Interviewer: The starting design is a 74-residue minibinder: DNFSYFEFIIFNFKDKKDARELRRFSKEFWDRIAYLLKKKKGKGKGKKKIKREDIEELKEDYEEFQEEFKKRKQ

Its target comes from an Hpt domain-containing protein of Maridesulfovibrio sp.: MPVFSRIKVTVEPEIYELVPVFMESLSSELAIMANCAEDRDYELMREMLHSSKGAALTFGFTVYAAELEVLHQHTLDRAEDEIRIVLIKLRKLLDNCVFIPAS

Co-folded model of the target and the binder:
């Protein structure tokens, strides 16, 4: 079994039923950030990642938030190749996570 | 992970004004949720239990935004 085939994320039980909405929002925002990378619109990209980072922290998806912070730094450096690499990592995190309500 | 609804949104978010509108809605939406969690964990008079009605209202607002946005892109 791969060591990181699934990322377990503990979420506050009261908002657990919002996880599908949260995941839809992150996926949409990631697509927008990918478009920003193609257009080299790093200002809009930073606006989007700030929103995504706040949501990720609220739902306990800290590994996603940490990658968004790496992305943020790369946008400041205008590091085009590194930006694409992080966007791929973000997509993989979304595709390989499972949310578990805290007890 | 990718639903057909998300694919529709992704296809239609090339317009920068639409992207900023989604960002503004999303930020306010998540701020409301963060506020509810903050009040749940607060102390003294500020502590509030998160009610089912609060969550249902949030879900309805999100669905309404998505439906209006989807209609504009048809």
């Amino acid at each position: 079994m791969p060591v990181f085939s699934r990322i377990k994320v503990t979420v506050e039980p009261e908002i657990y039923e919002l996880v599908p909405v949260f995941m839809e929002s992150l996926s949409s925002e990631l697509a927008i950030m990918a478009n920003c990378a193609e257009d080299r619109d790093y200002e809009l990209m930073r606006e989007m990642l700030h929103s995504s980072k706040g949501a990720a922290l609220t739902f306990g998806f800290t590994v996603y938030a940490a990658e968004l912070e790496v992305l943020h730094q790369h946008t400041l450096d205008r590091a085009e190749d590194e930006i694409r690499i992080v966007l791929i990592k973000l997509r993989k995190l979304l595709d390989n996570c499972v949310f578990i309500p805290a007890s | 992970d990718n639903f057909s609804y998300f694919e529709f949104i992704i296809f239609n978010f090339k317009d920068k004004k639409d992207a900023r509108e989604l960002r503004r809605f999303s930020k306010e939406f998540w701020d409301r949720i963060a506020y509810l969690l903050k009040k749940k964990k607060g102390k003294g008079k500020g502590k509030k239990k998160i009610k089912r009605e609060d969550i249902e209202e949030l879900k309805e607002d999100y669905e309404e935004f998505q439906e209006e946005f989807k209609k504009r892109k048809q």

How do they sit together?

Designer: The structures, and every verdict on binding, are computed rather than measured. The binder's first helix lays F29, W30, I33 and L37 across a hydrophobic patch formed by target I15, L18, V21, F22, A55 and F59. On either side, binder K16, R20, K40 and K41 form salt bridges with acidic target residues. The second helix lies along target E17 to E24, and the N-terminal loop adds further contacts.

Interviewer: What does R23Y, in the binder's first helix, do?

Designer: It gives a large predicted loss. Tyrosine keeps arginine's contacts with target E47 and M48 and adds S51, but the binder shifts, losing contacts with target N35 and E24. A rigid, uncharged ring may suit this acidic neighbourhood less than a flexible cation.

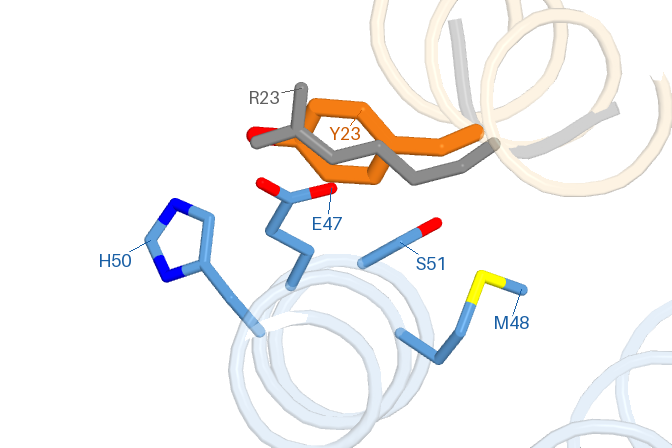
R23Y beside target E47, M48, H50 and S51, with the old side chain gray, the new one orange and target residues blue. In every panel, a dashed line is a polar contact in that particular model; the text goes by what most predictions agree on, which may be fewer bonds.

Interviewer: And L37Y together with I50D?

Designer: That mutant is predicted to bind far worse. Binder L37 rests against target E12 and I15, and loop residue I50 against target E14. The mutant cannot be placed reliably, so its contacts are unknown. Aspartate may repel target E14, or tyrosine may fit poorly.

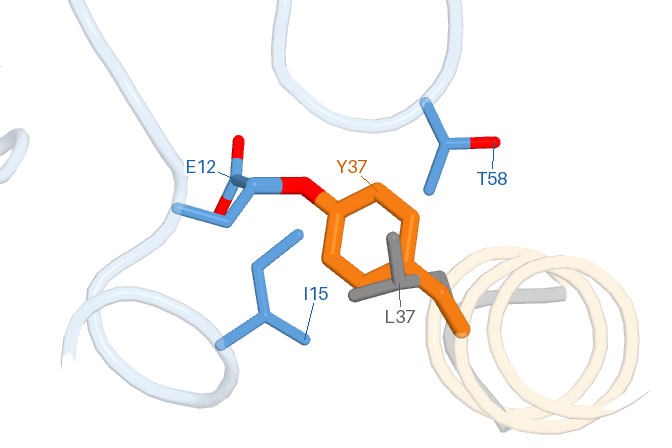
L37Y with target E12, I15 and T58.

Interviewer: What about S26L, in the first helix?

Designer: The modelled interface improves. Serine hydrogen-bonds to target E29, whereas leucine lies against both S25 and E29 of the target. Even polar residues offer carbon atoms to pack against, and covering them probably outweighs the lost bond. This becomes the best design so far.

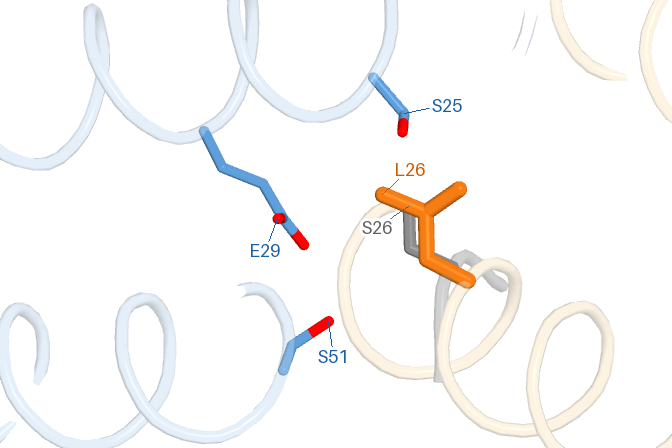
S26L with target S25, E29 and S51.

Interviewer: Suppose R23L and W30L are added to it.

Designer: The pair is predicted to be deleterious. Leucine 23 still meets target E47 and M48 but cannot form arginine's salt bridge to E47. Leucine 30 keeps target A55, trading tryptophan's contacts with target F22, S25 and F59 for G54 and T58. Either the lost charge or the lost aromatic packing could be responsible.

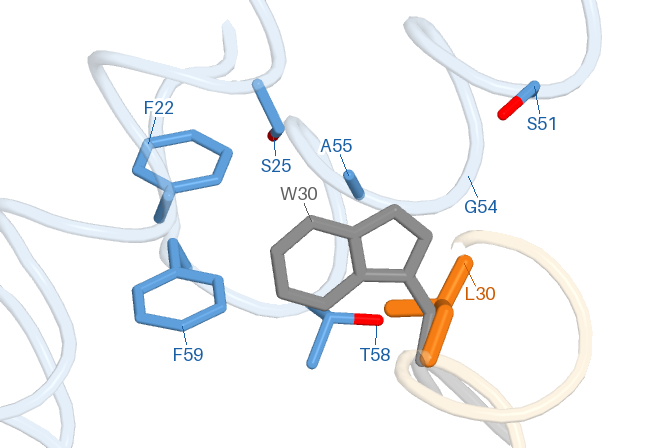
W30L with target F22, S25, G54, A55, T58 and F59.

Interviewer: How do A19Q and K40Y fare?

Designer: They come out behind in the prediction. Glutamine adds target L44 to alanine's contact with I32, but tyrosine gives up lysine's salt bridges to target E12 and E14 and finds no lasting partner. The binder shifts, perhaps because that end of the first helix loses an anchor.

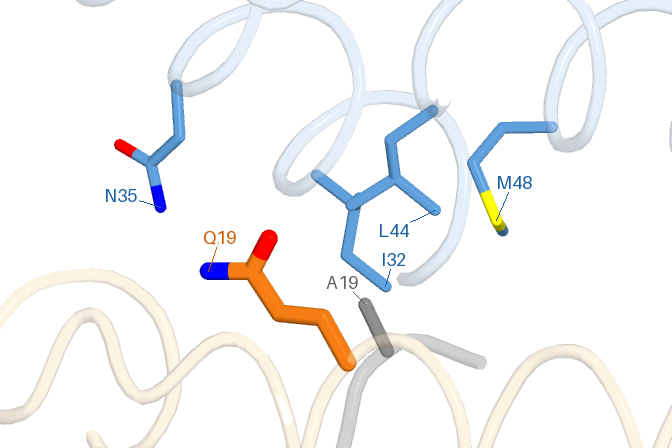
A19Q with target I32, N35, L44 and M48.

Interviewer: And K16Q with A19E, early in that helix?

Designer: The modelled interface deteriorates sharply. Glutamine loses lysine's salt bridge to target D41 and its contact with L44. Glutamate, like alanine, touches target I32, but the binder moves and, despite new contacts elsewhere, its R20 stops pairing with target E47. Making this stretch more negative probably clashes with the acidic surface opposite.

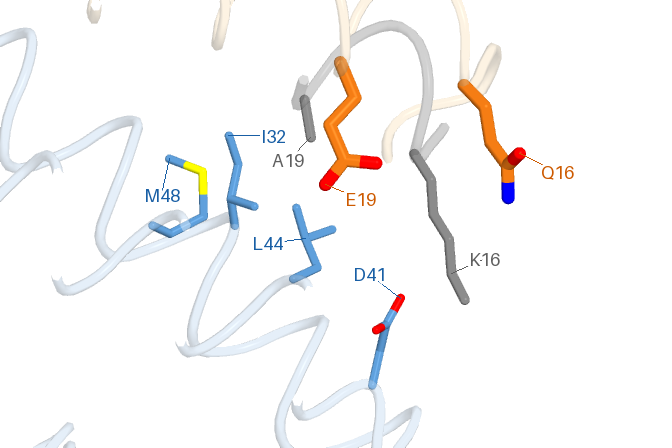
K16Q and A19E with target I32, D41, L44 and M48.

Interviewer: What about I33M and Q66Y, one in each helix?

Designer: They bring a large predicted loss. Methionine meets the same target residues as isoleucine, I15, L18 and F59, and position 66 only grazes target E24 before and after. Binder W30 loses contact with target S25, but the contacts hardly explain so large an effect.

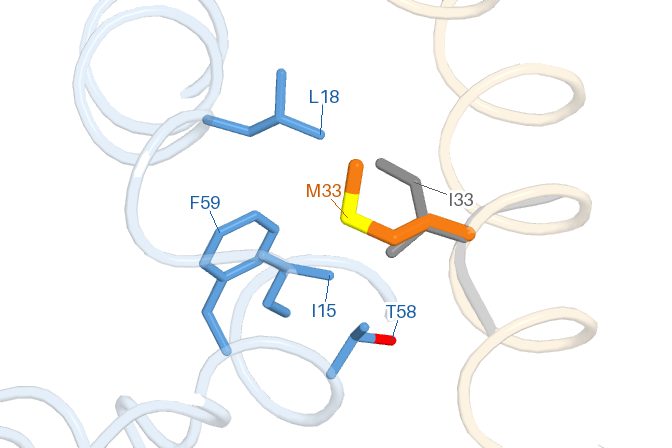
I33M with target I15, L18, T58 and F59.

Interviewer: Does L58I, in the second helix, matter?

Designer: It is predicted to bind worse. Leucine brushes target L18, while isoleucine makes no consistent contact. So faint a contact is a thin explanation; isoleucine's branching near the backbone may also suit the helix less.

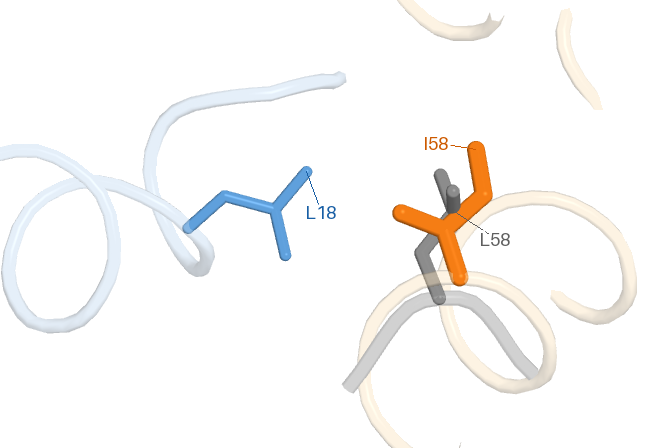
L58I with target L18.

Interviewer: And D1I, at the binder's N terminus?

Designer: It is predicted to be neutral. Neither residue holds on to the target, and the replacement is not kept.

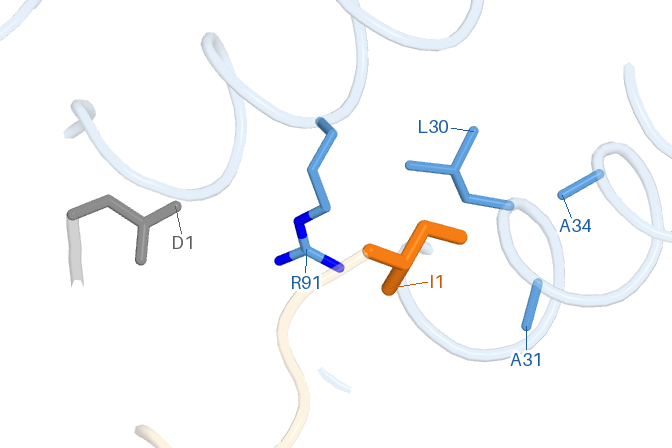
D1I with target L30, A31, A34 and R91, the old binder overlaid on the new pose.

Interviewer: What happens with R23P?

Designer: It is predicted to be strongly deleterious. Proline touches target L44, E47 and M48, but arginine's salt bridge goes. The binder shifts, gaining some contacts while its F13 and A19 leave target I32. Proline lacks a backbone amide hydrogen, so it may distort the helix too.

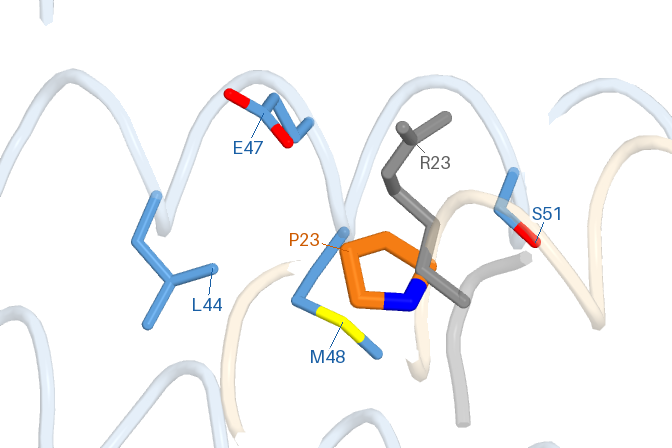
R23P with target L44, E47, M48 and S51.

Interviewer: How about D1S with F3H?

Designer: The prediction is essentially unchanged. Neither loop position engages the target steadily before or after, and the best design so far still carries only S26L.

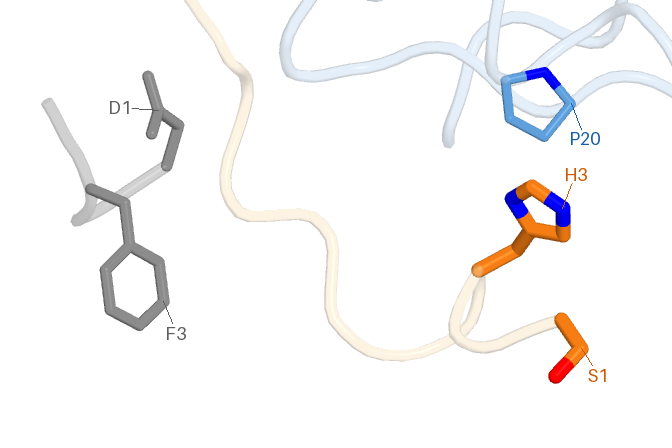
D1S and F3H with target P20, the old binder overlaid on the new pose.

Interviewer: And D1Y with I50R?

Designer: That is a predicted loss. Tyrosine just reaches target E17, while arginine drops isoleucine's contact with target E14. Binder K40 also loses its packing against E14 and its salt bridge to target E12. Since position 1 tolerates other replacements, I50R is the likelier cause. A positive charge near an acid does not guarantee a salt bridge.

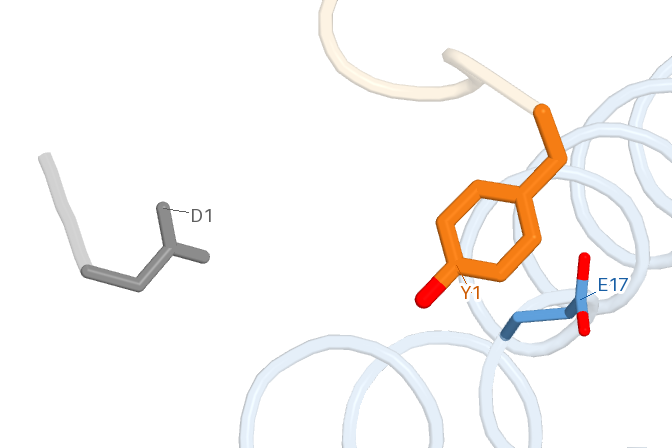
D1Y with target E17, the old binder overlaid on the new pose.

Interviewer: What do K16L and L22I do in the first helix?

Designer: The mutant comes out behind in the prediction. Leucine 16 preserves lysine's contact with target L44 but not the salt bridge to target D41. Isoleucine 22 loses leucine's light touch on target S28 and I32. The missing charge is a plausible cause, though it is not isolated.

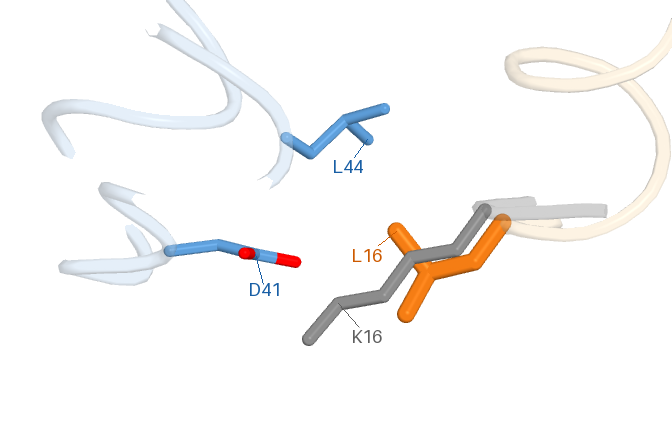
K16L with target D41 and L44.

Interviewer: What about I10G with W30F?

Designer: Together they are predicted to be beneficial. Phenylalanine retains tryptophan's contacts with target F22, S25, A55 and F59, which leucine does not fully manage, suggesting that a ring suits this site. In the loop, glycine skims target E24 and S28, where isoleucine has no stable contact. Binder R23 swaps its salt bridge for a hydrogen bond to the backbone of target E47. Neither replacement can be credited alone, and both join S26L in the best design so far.

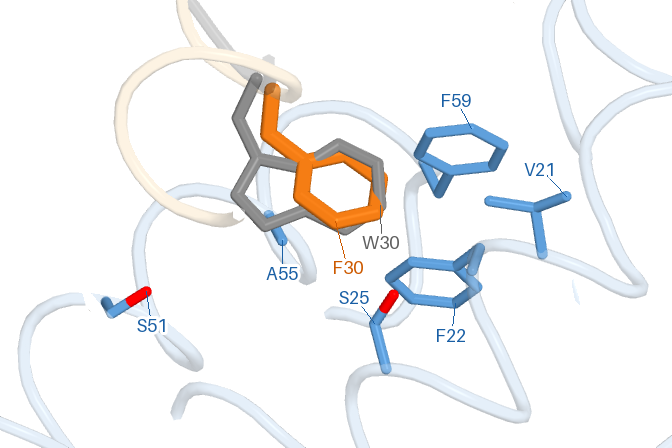
W30F with target V21, F22, S25, A55 and F59.

Interviewer: And K48R on that background?

Designer: It comes out level in the prediction. This position, in the loop between the helices, has no lasting target contact with either side chain. Lysine stays.

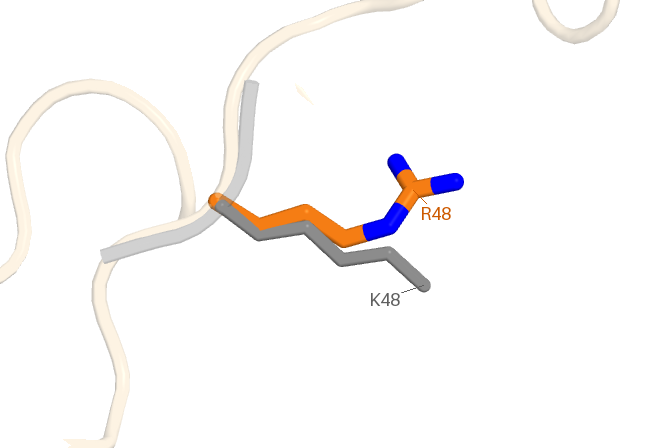
K48R, with no target residue near enough to draw.

Interviewer: How does I9V with R23V compare?

Designer: The modelled interface deteriorates. Valine 23 keeps contact with target E47 and M48 but loses arginine's hydrogen bond. Valine 9 loses isoleucine's glancing contact with target E24, and binder F13 and K14 lose contacts with target N35. Either the loop or the helix could account for it.

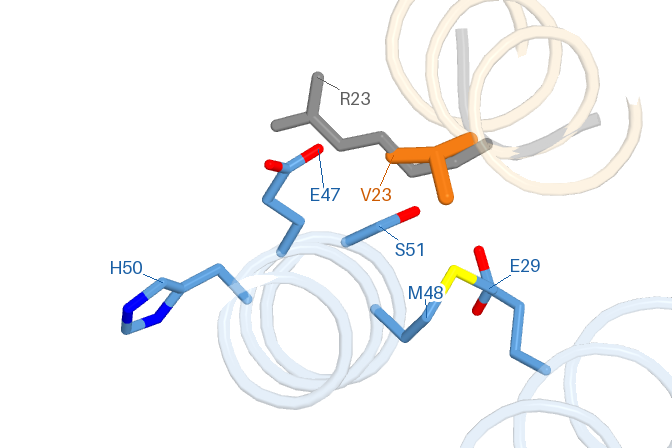
R23V with target E29, E47, M48, H50 and S51.

Interviewer: And F11A with I33L?

Designer: That mutant is predicted to bind worse. With alanine at 11, the loop's backbone hydrogen bond to target S28 disappears, perhaps because phenylalanine helps position the loop. Leucine 33 keeps isoleucine's partners, target I15, L18 and F59, though its different shape could still matter.

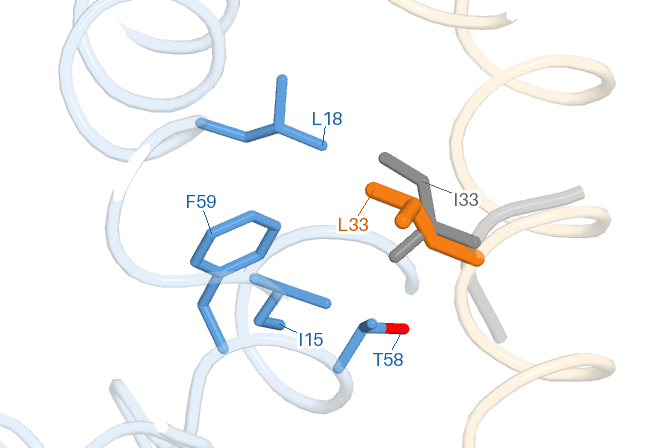
I33L with target I15, L18, T58 and F59.

Interviewer: What does F8Y do in the N-terminal loop?

Designer: It is predicted to be neutral and is not kept. Tyrosine loses phenylalanine's faint contacts with target E24, S27, S28 and R91, while binder residues 4 to 6 pick up target E24 and S28. Binder R23 loses its hydrogen bond, suggesting that this bond is dispensable or compensated.

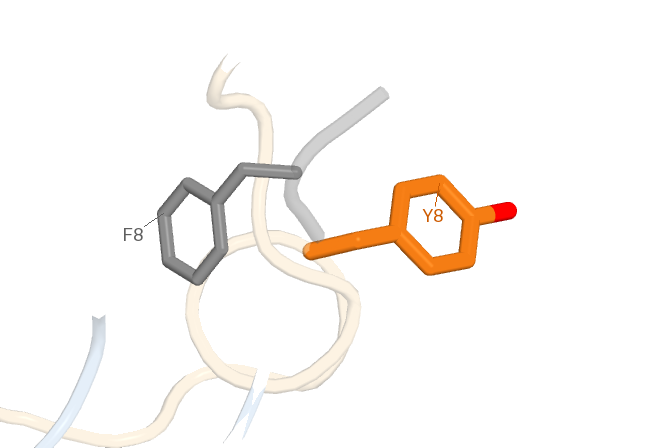
F8Y, the old binder overlaid on the new pose, with no target residue near enough to draw.

Interviewer: Which design is best overall?

Designer: The one carrying I10G, S26L and W30F, predicted to bind far better than the start, with a confidently modelled interface: DNFSYFEFIGFNFKDKKDARELRRFLKEFFDRIAYLLKKKKGKGKGKKKIKREDIEELKEDYEEFQEEFKKRKQ

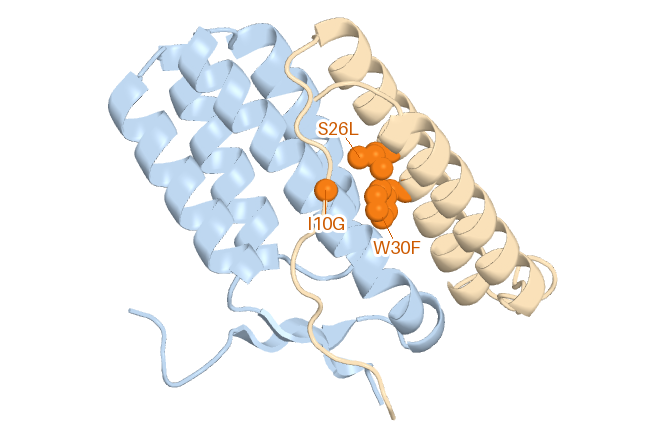
The final complex, target pale blue and binder pale orange, with orange spheres marking the replacements I10G, S26L and W30F.

Interviewer: So what does this target want from a binder?

Designer: The predictions favor a helix with a hydrophobic centre and positive flanks. At the centre, that means leucine at binder position 26 against target S25 and E29, an aromatic ring at 30 against target F22 and F59, and isoleucine at 33 against target I15, L18 and F59, supported by binder F29 and L37. On the flanks, binder K16 faces target D41, binder R20 and R23 face target E47, and binder K40 and K41 face the target's E12 and E14 patch. The second helix contributes I55, K59 and Y62, and does better with leucine than isoleucine at 58.

The predictions disfavor tyrosine or proline at binder position 23, and mutants that strip positive charge from the flanks. Much of the evidence, including that for positions 16, 30, 33 and 40, comes from paired replacements, so those preferences are less certain. Replacements confined to loop positions with little target contact bring no predicted gain.